# Antibody Fv designs against a NifU C-terminal domain protein

The target was the NIF system FeS cluster assembly NifU C-terminal domain-containing protein from Chloroflexota.

Target sequence: MTEQDFTFEEQVNGLIEQISAYIEHYHGGSVELDRIEGRTVFVRLGGACEDCPLSPATLQGWVAGTLRQFFPDIVVEETTSC

Starting Fv (heavy chain H: and light chain L:, each numbered sequentially): VH: QVQLVQSGAEVKKPGSSVKVSCKASGGSYSRNKISWVRQAPGQGLEWMGWILPSVGIANYAQKFQGRVIITADESSNTAYMELNSLKSEDTAVYYCAKVELSSRKTRRSSKLEISEIWGQGTMVTVSS VL: DIVLTQTPLSLPVSLGDQASISCRSSQSLLEDDGFSALHWYLQKPGQSPKLLIYKISILASGVPDRFSGSGSGTDFTLKISRVEAEDLGVYFCSQSTPFLYTTFGAGTKLELK

Structure prediction before any mutation:
């Protein structure tokens, strides 16, 4: 068990995959890890929930809040399109 | 088709530790949270914690923080729950569980089916 | 933490009766979105719990349609339109906060009069 050490980057990416699966299942959107710079995590929101009232800003806030439950010291930024 | 098979019953003395295993057959843990829940005789369900096996992130109920360690080994499709410093009130059946989401595709659409798979339970008895 | 309060704790019935079980949460389980993750379980004697209803009202695979779930905010209800012998046991409501924790109600024992 302890023989499978995970880096910060691996844990952030894996958690983002789980968060994205949850959002896709319930809202039809997605989130991808764009990059990590030190303790700043850049994410890219994708898709649109045609029947979902959640705005991109609300989804970004929820993603950031969820990540901070496990990594309180990180800063989460949304990567601008293009 | 995924089944969770847990290790056998254990009798333990106060102050010792127990490690219960939970093996997935017919599937993999890697995408799904594995949760641990216990039930003392005649009592309700008590959530202990969960693990994300693919990345080793675990979260524990406050009551068990410091006494419980939840781990997973992806290569063997097995999760573990270790409870330390056992007391008589830790006598319980310990369950593992995971959510199973499946899609059944048709020519017109995908249908999402929801199920939750529980292990058979592991009785842990703590007595002198 | 979110506390779930079930009522009644014991519900004596005759076969064929309608049954209704209440679960009240100490905090709103959010508005109309997918973050409301209230579930219902049945545990029969000597068995593992079995998921009956997912996300307030969605029947789990293989669950007969005499079961239904409803509610919003803090008040949730499980109903059985016609109780059958295989429905006897203890019903638990459960709340899962995504990526955080799970809580259970104390249970409601559905039993014959």
């Amino acid at each position: 068990m302890t023989e499978q050490d995970f880096t910060f980057e691996e844990q952030v990416n894996g958690l983002i995959e789980q968060i994205s699966a949850y959002i896709e299942h319930y809202h039809g959107g997605s989130v991808e890890l764009d990059r990590i710079e030190g303790r700043t995590v850049f994410v890219r929101l994708g898709g649109a929930c045609e029947d979902c009232p959640l705005s991109p800003a609300t989804l970004q806030g929820w993603v950031a809040g969820t990540l901070r439950q496990f990594f309180p010291d990180i800063v989460v930024e949304e990567t601008t399109s293009c | 088709q995924v089944q969770l098979v847990q290790s056998g019953a254990e009798v333990k003395k106060p102050g010792s530790s127990v490690k219960v295993s939970c093996k997935a057959s017919g599937g993999s843990y890697s995408r799904n949270k594995i949760s641990w829940v216990r039930q003392a005789p005649g009592q309700g369900l008590e959530w202990m914690g969960w693990i994300l096996p693919s990345v080793g992130i675990a979260n524990y109920a406050q009551k068990f923080q410091g006494r419980v360690i939840i781990t997973a080994d992806e290569s063997s499709n097995t999760a573990y729950m270790e409870l330390n410093s056992l007391k008589s009130e830790d006598t319980a059946v310990y369950y593992c569980a995971k959510v199973e989401l499946s899609s059944r595709k048709t020519r017109r659409s995908s249908k999402l089916e929801i199920s939750e798979i529980w292990g058979q339970g592991t009785m842990v008895t703590v007595s002198s | 933490d979110i506390v779930l309060t079930q009522t009644p704790l014991s519900l004596p019935v005759s076969l064929g009766d309608q049954a209704s079980i209440s679960c009240r949460s100490s905090q709103s389980l959010l508005e109309d979105d997918g973050f409301s993750a209230l579930h219902w379980y049945l545990q029969k004697p000597g068995q593992s719990p079995k998921l009956l209803i997912y996300k307030i009202s969605i029947l789990a695979s293989g669950v007969p349609d005499r079961f239904s779930g409803s509610g919003s905010g803090t008040d949730f209800t499980l109903k059985i339109s016609r109780v059958e012998a295989e429905d006897l046991g203890v019903y638990f409501c459960s709340q899962s906060t995504p990526f955080l924790y799970t809580t259970f109600g104390a249970g409601t024992k559905l039993e014959l009069k």

All structures and binding effects described here were computed, and none was measured.

## CDR-H2, CDR-H3 and the light-chain aromatics

Design 1 made the substitutions H:V55→L + L:F35→I in the starting Fv, which served as the current lead. H:V55 had packed against Q11 of the target (whose residues carry no prefix) and formed a backbone hydrogen bond with it, while L:F35 had rested against Y22, H27, L54 and W62. As a result of the pair, predicted affinity was lost. No reliable binding mode emerged, and either the longer leucine or the missing ring could have been responsible.

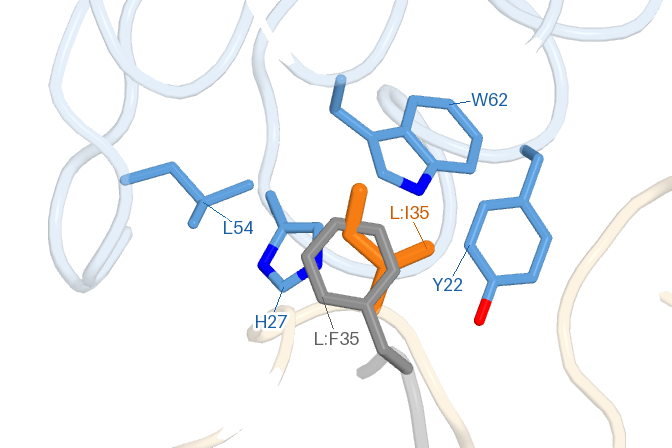
L:F35→I beside target Y22, H27, L54 and W62, with the old side chain gray, the new one orange and target residues blue. In every panel, a dashed line is a polar contact in that particular model; a bond that most other predictions lack is treated as absent in the text.

Design 2 carried H:L101→I, at a CDR-H3 residue that had only grazed H25. This variant was predicted to bind as effectively as the current lead. Isoleucine made no persistent target contact, and the H:D73 contact with M1 and the L:F35 contact with H27 lapsed. Leucine had probably contributed too little for its isomer to matter.

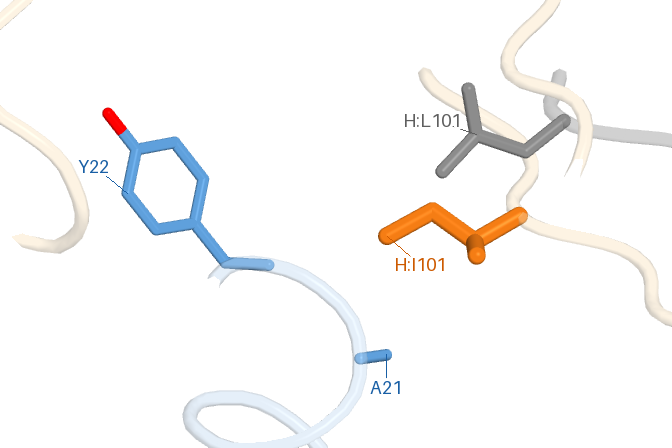
H:L101→I near target A21 and Y22, with the old binder superposed on the new pose.

Design 3 combined H:P53→L + L:F99→K. H:P53 had brushed F6, whereas L:F99 in CDR-L3 had nestled among Q18, I19, Y22, W62 and T66. The binder ended up binding far worse in the prediction, and its placement was uncertain. A charged lysine would be poorly solvated in that largely nonpolar site, although removing the proline may also have disturbed CDR-H2.

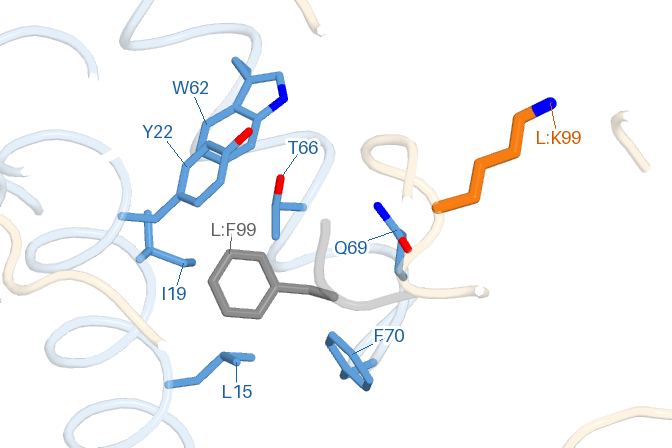
L:F99→K superposed on the earlier pose, with target L15, I19, Y22, W62, T66, Q69 and F70.

## The F70 patch and the Y26 edge

Design 4 introduced H:I57→L + L:G34→T. H:I57 had packed against Q11, L15 and F70, and L:G34 had lain at the fringe of H27. Predicted affinity was neither gained nor lost. Leucine kept the same partners and threonine only skimmed W62, suggesting that the F70 patch accepted another aliphatic residue of equal size.

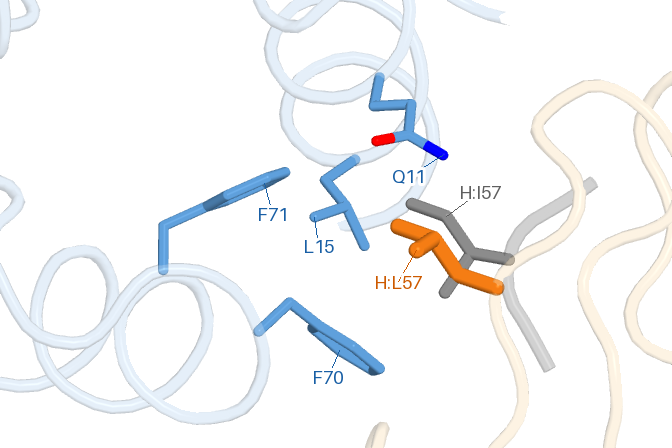
H:I57→L with target Q11, L15, F70 and F71.

Design 5 changed the same Q11, L15 and F70 contact through H:I57→R alone. As a variant of the current lead, it was a weaker predicted binder. No dependable pose was obtained, plausibly because a long, charged side chain was a poor match for the hydrophobic surface of L15 and F70.

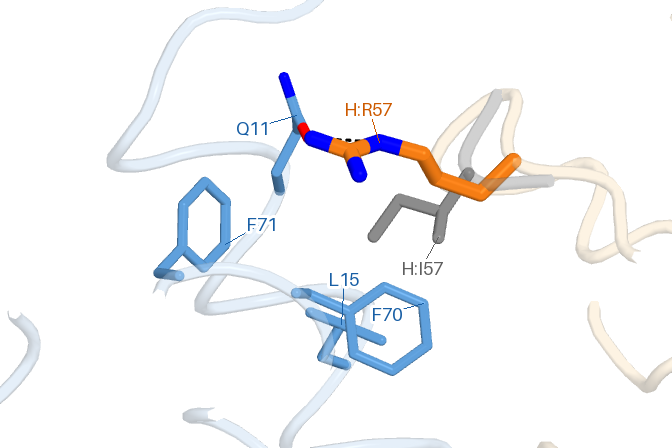
H:I57→R with target Q11, L15, F70 and F71.

Design 6 paired L:K55→N + L:F99→R, replacing a CDR-L2 lysine that had leaned on Y26 and the phenylalanine beside I19 and Y22. Modelled binding ended up far worse, with no settled pose. The result echoed design 3 and was consistent with a penalty for positive charge at L:99, though the shorter asparagine may also have lost the Y26 contact.

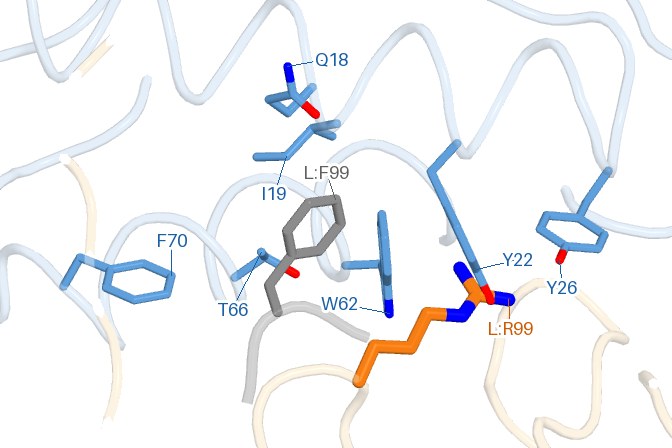
L:F99→R superposed on the earlier pose, with target Q18, I19, Y22, Y26, W62, T66 and F70.

Design 7 carried L:Y54→K, at a framework residue that had packed against Y26. The substitution produced no net gain or loss of predicted affinity. Lysine still lay against Y26 and added a hydrogen bond to H25, while H:L101 reached A21 and H:L112 reached A21 and E24. Its methylene chain apparently stood in for the ring, but the added contacts brought no evident benefit.

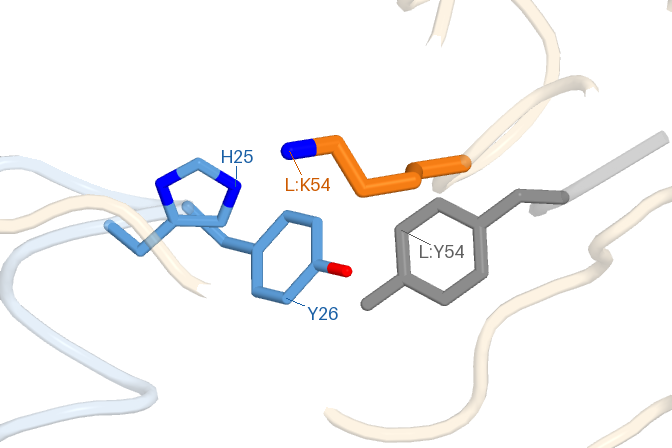
L:Y54→K with target H25 and Y26.

## The Q18 and Y22 face and its borders

Design 8 made H:R31→H in CDR-H1, where arginine had formed a backbone hydrogen bond with Q18. The variant was computed to be as effective a binder as the current lead. Histidine retained the bond, as might be expected of an interaction made through the main chain.

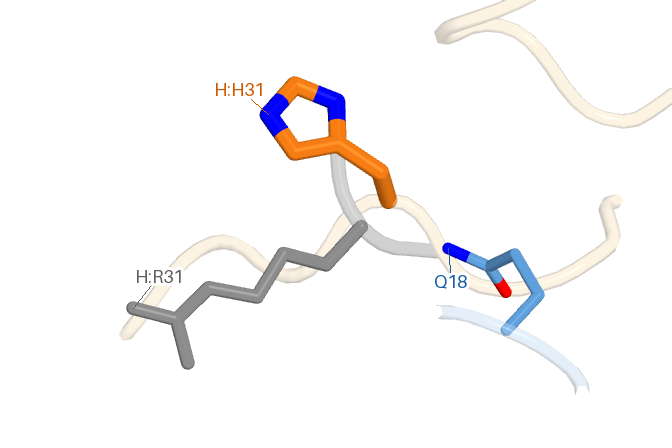
H:R31→H with target Q18.

Design 9 combined L:K55→L + L:L100→S, whose original residues had packed against Y26 and Q69, respectively. With this pair, the binder was predicted to bind worse and could not be placed reliably. Serine offered less nonpolar surface and leucine lacked the reach and charge of lysine, but the two effects could not be separated.

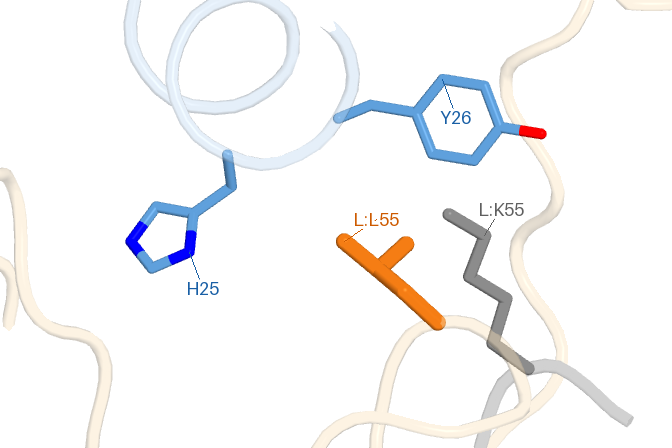
L:K55→L with target H25 and Y26.

Design 10 introduced H:L52→D + L:P98→E. H:L52 had rested on Q18, and L:P98 against Y22 and W62. As a result, much of the predicted affinity was lost, and no credible pose remained. Both substitutions put carboxylates at packing positions facing an already acidic target, so desolvation and repulsion were plausible causes.

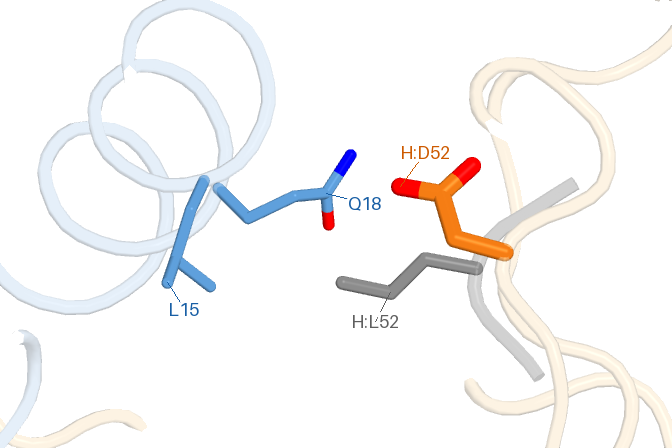
H:L52→D superposed on the earlier pose, with target L15 and Q18.

Design 11 carried H:R31→N + L:G34→R, at the residue bonded to Q18 and the glycine bordering H27. It was an equally effective binder in the prediction. Asparagine kept only slight contact with Q18, and arginine merely brushed H27 and P53. Together with designs 4 and 8, this suggested that both positions were permissive.

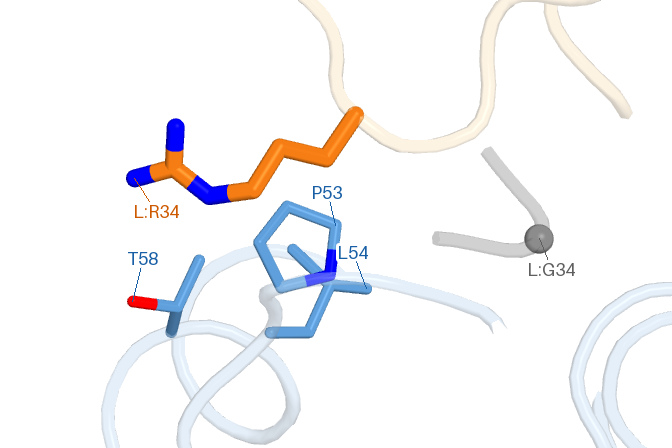
L:G34→R near target P53, L54 and T58, with the old binder superposed on the new pose.

Design 12 made L:P98→G alone, removing the ring that had packed against Y22 and W62. The binder ended up with better predicted binding, and this design became the current lead. Glycine hardly touched either residue, but L:L100 now packed against T66 and F70, and H:N59 against F70. A smaller, more flexible residue may have let CDR-L3 settle against the target, a benefit that the bulky, charged glutamate of design 10 would not have offered.

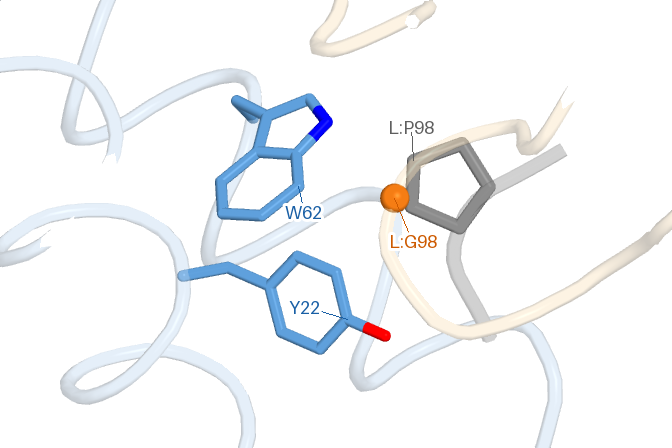
L:P98→G with target Y22 and W62.

## Flanking loops and the helical surface

Design 13 added H:S54→Q to the L:P98→G lead, at a CDR-H2 serine that had barely reached F6. Computed affinity was essentially unchanged. Glutamine grazed F6 and E17, while L:G34 gained a backbone hydrogen bond to H27 and L:A37 met Y26. The side chain at H:54 seemed too peripheral to contribute much.

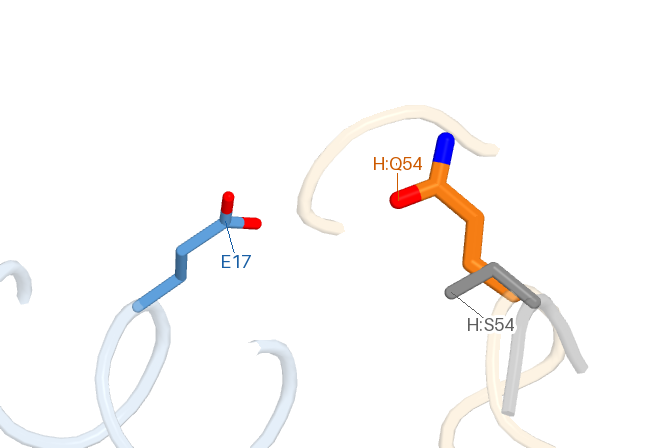
H:S54→Q with target E17.

Design 14 paired L:F35→M + L:L100→H. In the current lead, L:F35 had contacted Y26, H27, L54 and W62, and L:L100 had covered T66 and F70. The variant was predicted to be a weaker binder. Methionine found no steady partner, and histidine kept T66 but exchanged F70 for packing and a hydrogen bond with Q69. The L:Y101 bond to Q69 and the L:K55 contact with Y26 also disappeared, while CDR-H3 contacts shifted. Lost nonpolar packing at either site may have outweighed the new bond.

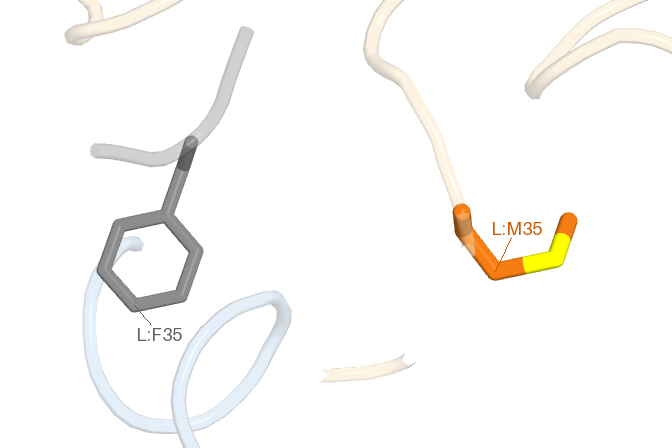
L:F35→M with the old binder superposed on the new pose and no target residue close enough to be drawn.

Design 15 combined H:I57→F + L:K55→N, altering the residue on Q11, L15 and F70 and the lysine on Y26. Binding ended up far worse in the model, and the pose was unresolved. Phenylalanine may have been too large for a site that had accepted leucine. However, L:K55→N had also been present in design 6 and could have contributed to both losses.

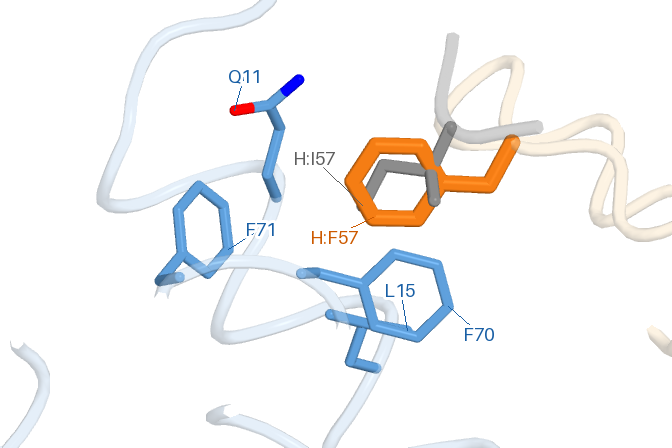
H:I57→F with target Q11, L15, F70 and F71.

Design 16 carried L:F99→L alone, where phenylalanine had packed against L15, Q18, I19, Y22 and T66. As a result, predicted affinity fell. Leucine retained Q18, I19 and Y22 but no longer reached L15 or T66, and a new contact between L:D33 and W62 did not compensate. Alongside the lysine and arginine variants, this implied that the site needed the size and shape of the ring as well as hydrophobicity.

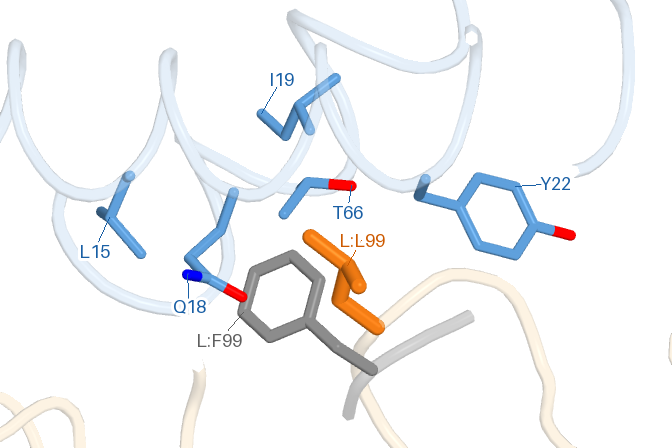
L:F99→L with target L15, Q18, I19, Y22 and T66.

Design 17 introduced L:D32→G + L:F35→L in CDR-L1. The aspartate had skimmed L54 and T58, and the phenylalanine had lain against Y26, H27, L54 and W62. The variant was predicted to bind as well as the current lead. Glycine grazed L54, leucine packed only against H27, and H:L112 gained H25. The ring at L:35 therefore appeared dispensable in this setting, so the losses in designs 1 and 14 may have owed more to their accompanying substitutions.

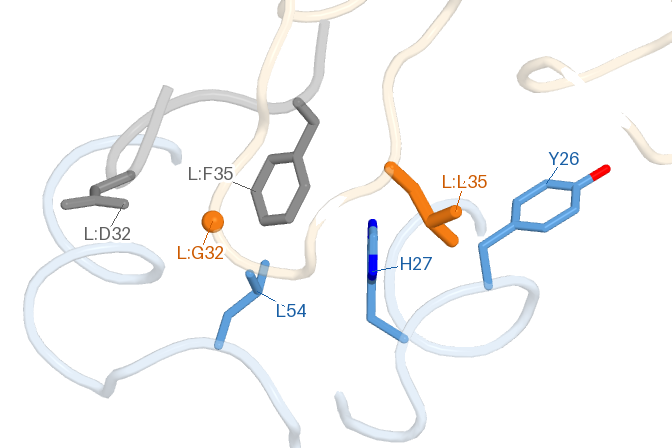
L:F35→L + L:D32→G near target Y26, H27 and L54, with the old binder superposed on the new pose.

Design 18 combined H:S54→N + H:L101→F. The serine had brushed F6, and the leucine had packed against A21 in the current lead. With this pair, predicted binding ended up far better, and both substitutions were carried forward. Asparagine still only grazed F6, whereas phenylalanine spread across E17, Q18 and A21. H:L112 gained Y22 and H25, and L:E31 formed a hydrogen bond with Y22, while H:I114 left H25 and L:F35 left H27. The ring plausibly covered helical surface that leucine and isoleucine could not, but neither substitution was tested alone.

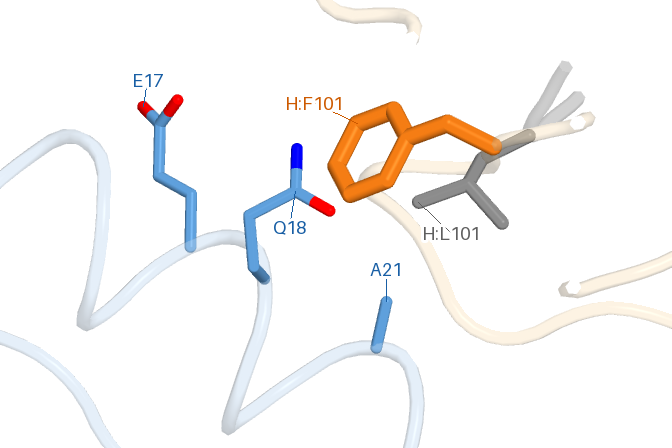
H:L101→F with target E17, Q18 and A21.

## What the predictions favor at this target

The best design overall was design 18, which carried L:P98→G + H:S54→N + H:L101→F. It had a confidently modelled interface and was predicted to bind far better than the starting Fv.

Its sequence was: VH: QVQLVQSGAEVKKPGSSVKVSCKASGGSYSRNKISWVRQAPGQGLEWMGWILPNVGIANYAQKFQGRVIITADESSNTAYMELNSLKSEDTAVYYCAKVEFSSRKTRRSSKLEISEIWGQGTMVTVSS VL: DIVLTQTPLSLPVSLGDQASISCRSSQSLLEDDGFSALHWYLQKPGQSPKLLIYKISILASGVPDRFSGSGSGTDFTLKISRVEAEDLGVYFCSQSTGFLYTTFGAGTKLELK

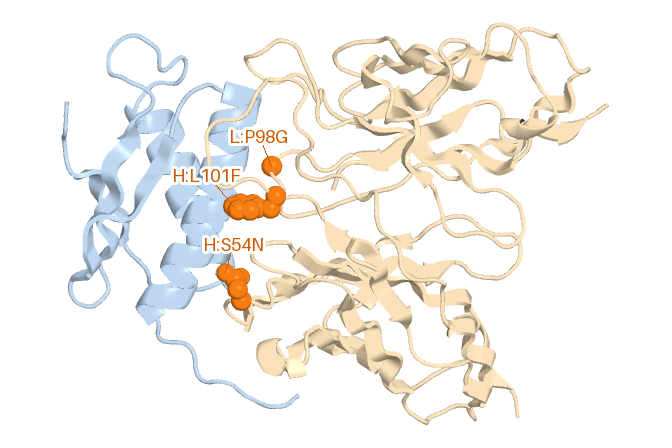
The whole final complex, with the target pale blue, the binder pale orange and side chains differing from the start as orange spheres.

The predictions favored nonpolar side chains of the proper size along the target's helices. The clearest preferences were for phenylalanine at L:99, against Q18, I19, Y22 and T66, and for glycine over proline at L:98, whose backbone bonded to Y22 in the final model. Isoleucine or leucine suited H:57, which shared F70 with H:W50, H:N59 and L:L100. Phenylalanine at H:101, over E17, Q18 and A21, was favored in combination with H:N54.

Polar contacts bordered this core in the final model. L:E31, L:D32 and L:D33 engaged the stretch from Y22 to H27, L:K55 bonded to H25, L:Y101 bonded to Q69, and H:R31 formed a salt bridge with E17. Extra contacts at the rim did not reliably improve predicted binding, and H:31, H:54, L:34 and L:54 tolerated the replacements tried.

The predictions argued against arginine at H:57 and a smaller aliphatic residue at L:99. With less certainty, because the substitutions came in pairs, they also disfavored positive charge at L:99, acidic residues at H:52 and L:98, an aromatic ring at H:57, polar residues at L:100 and replacement of L:K55.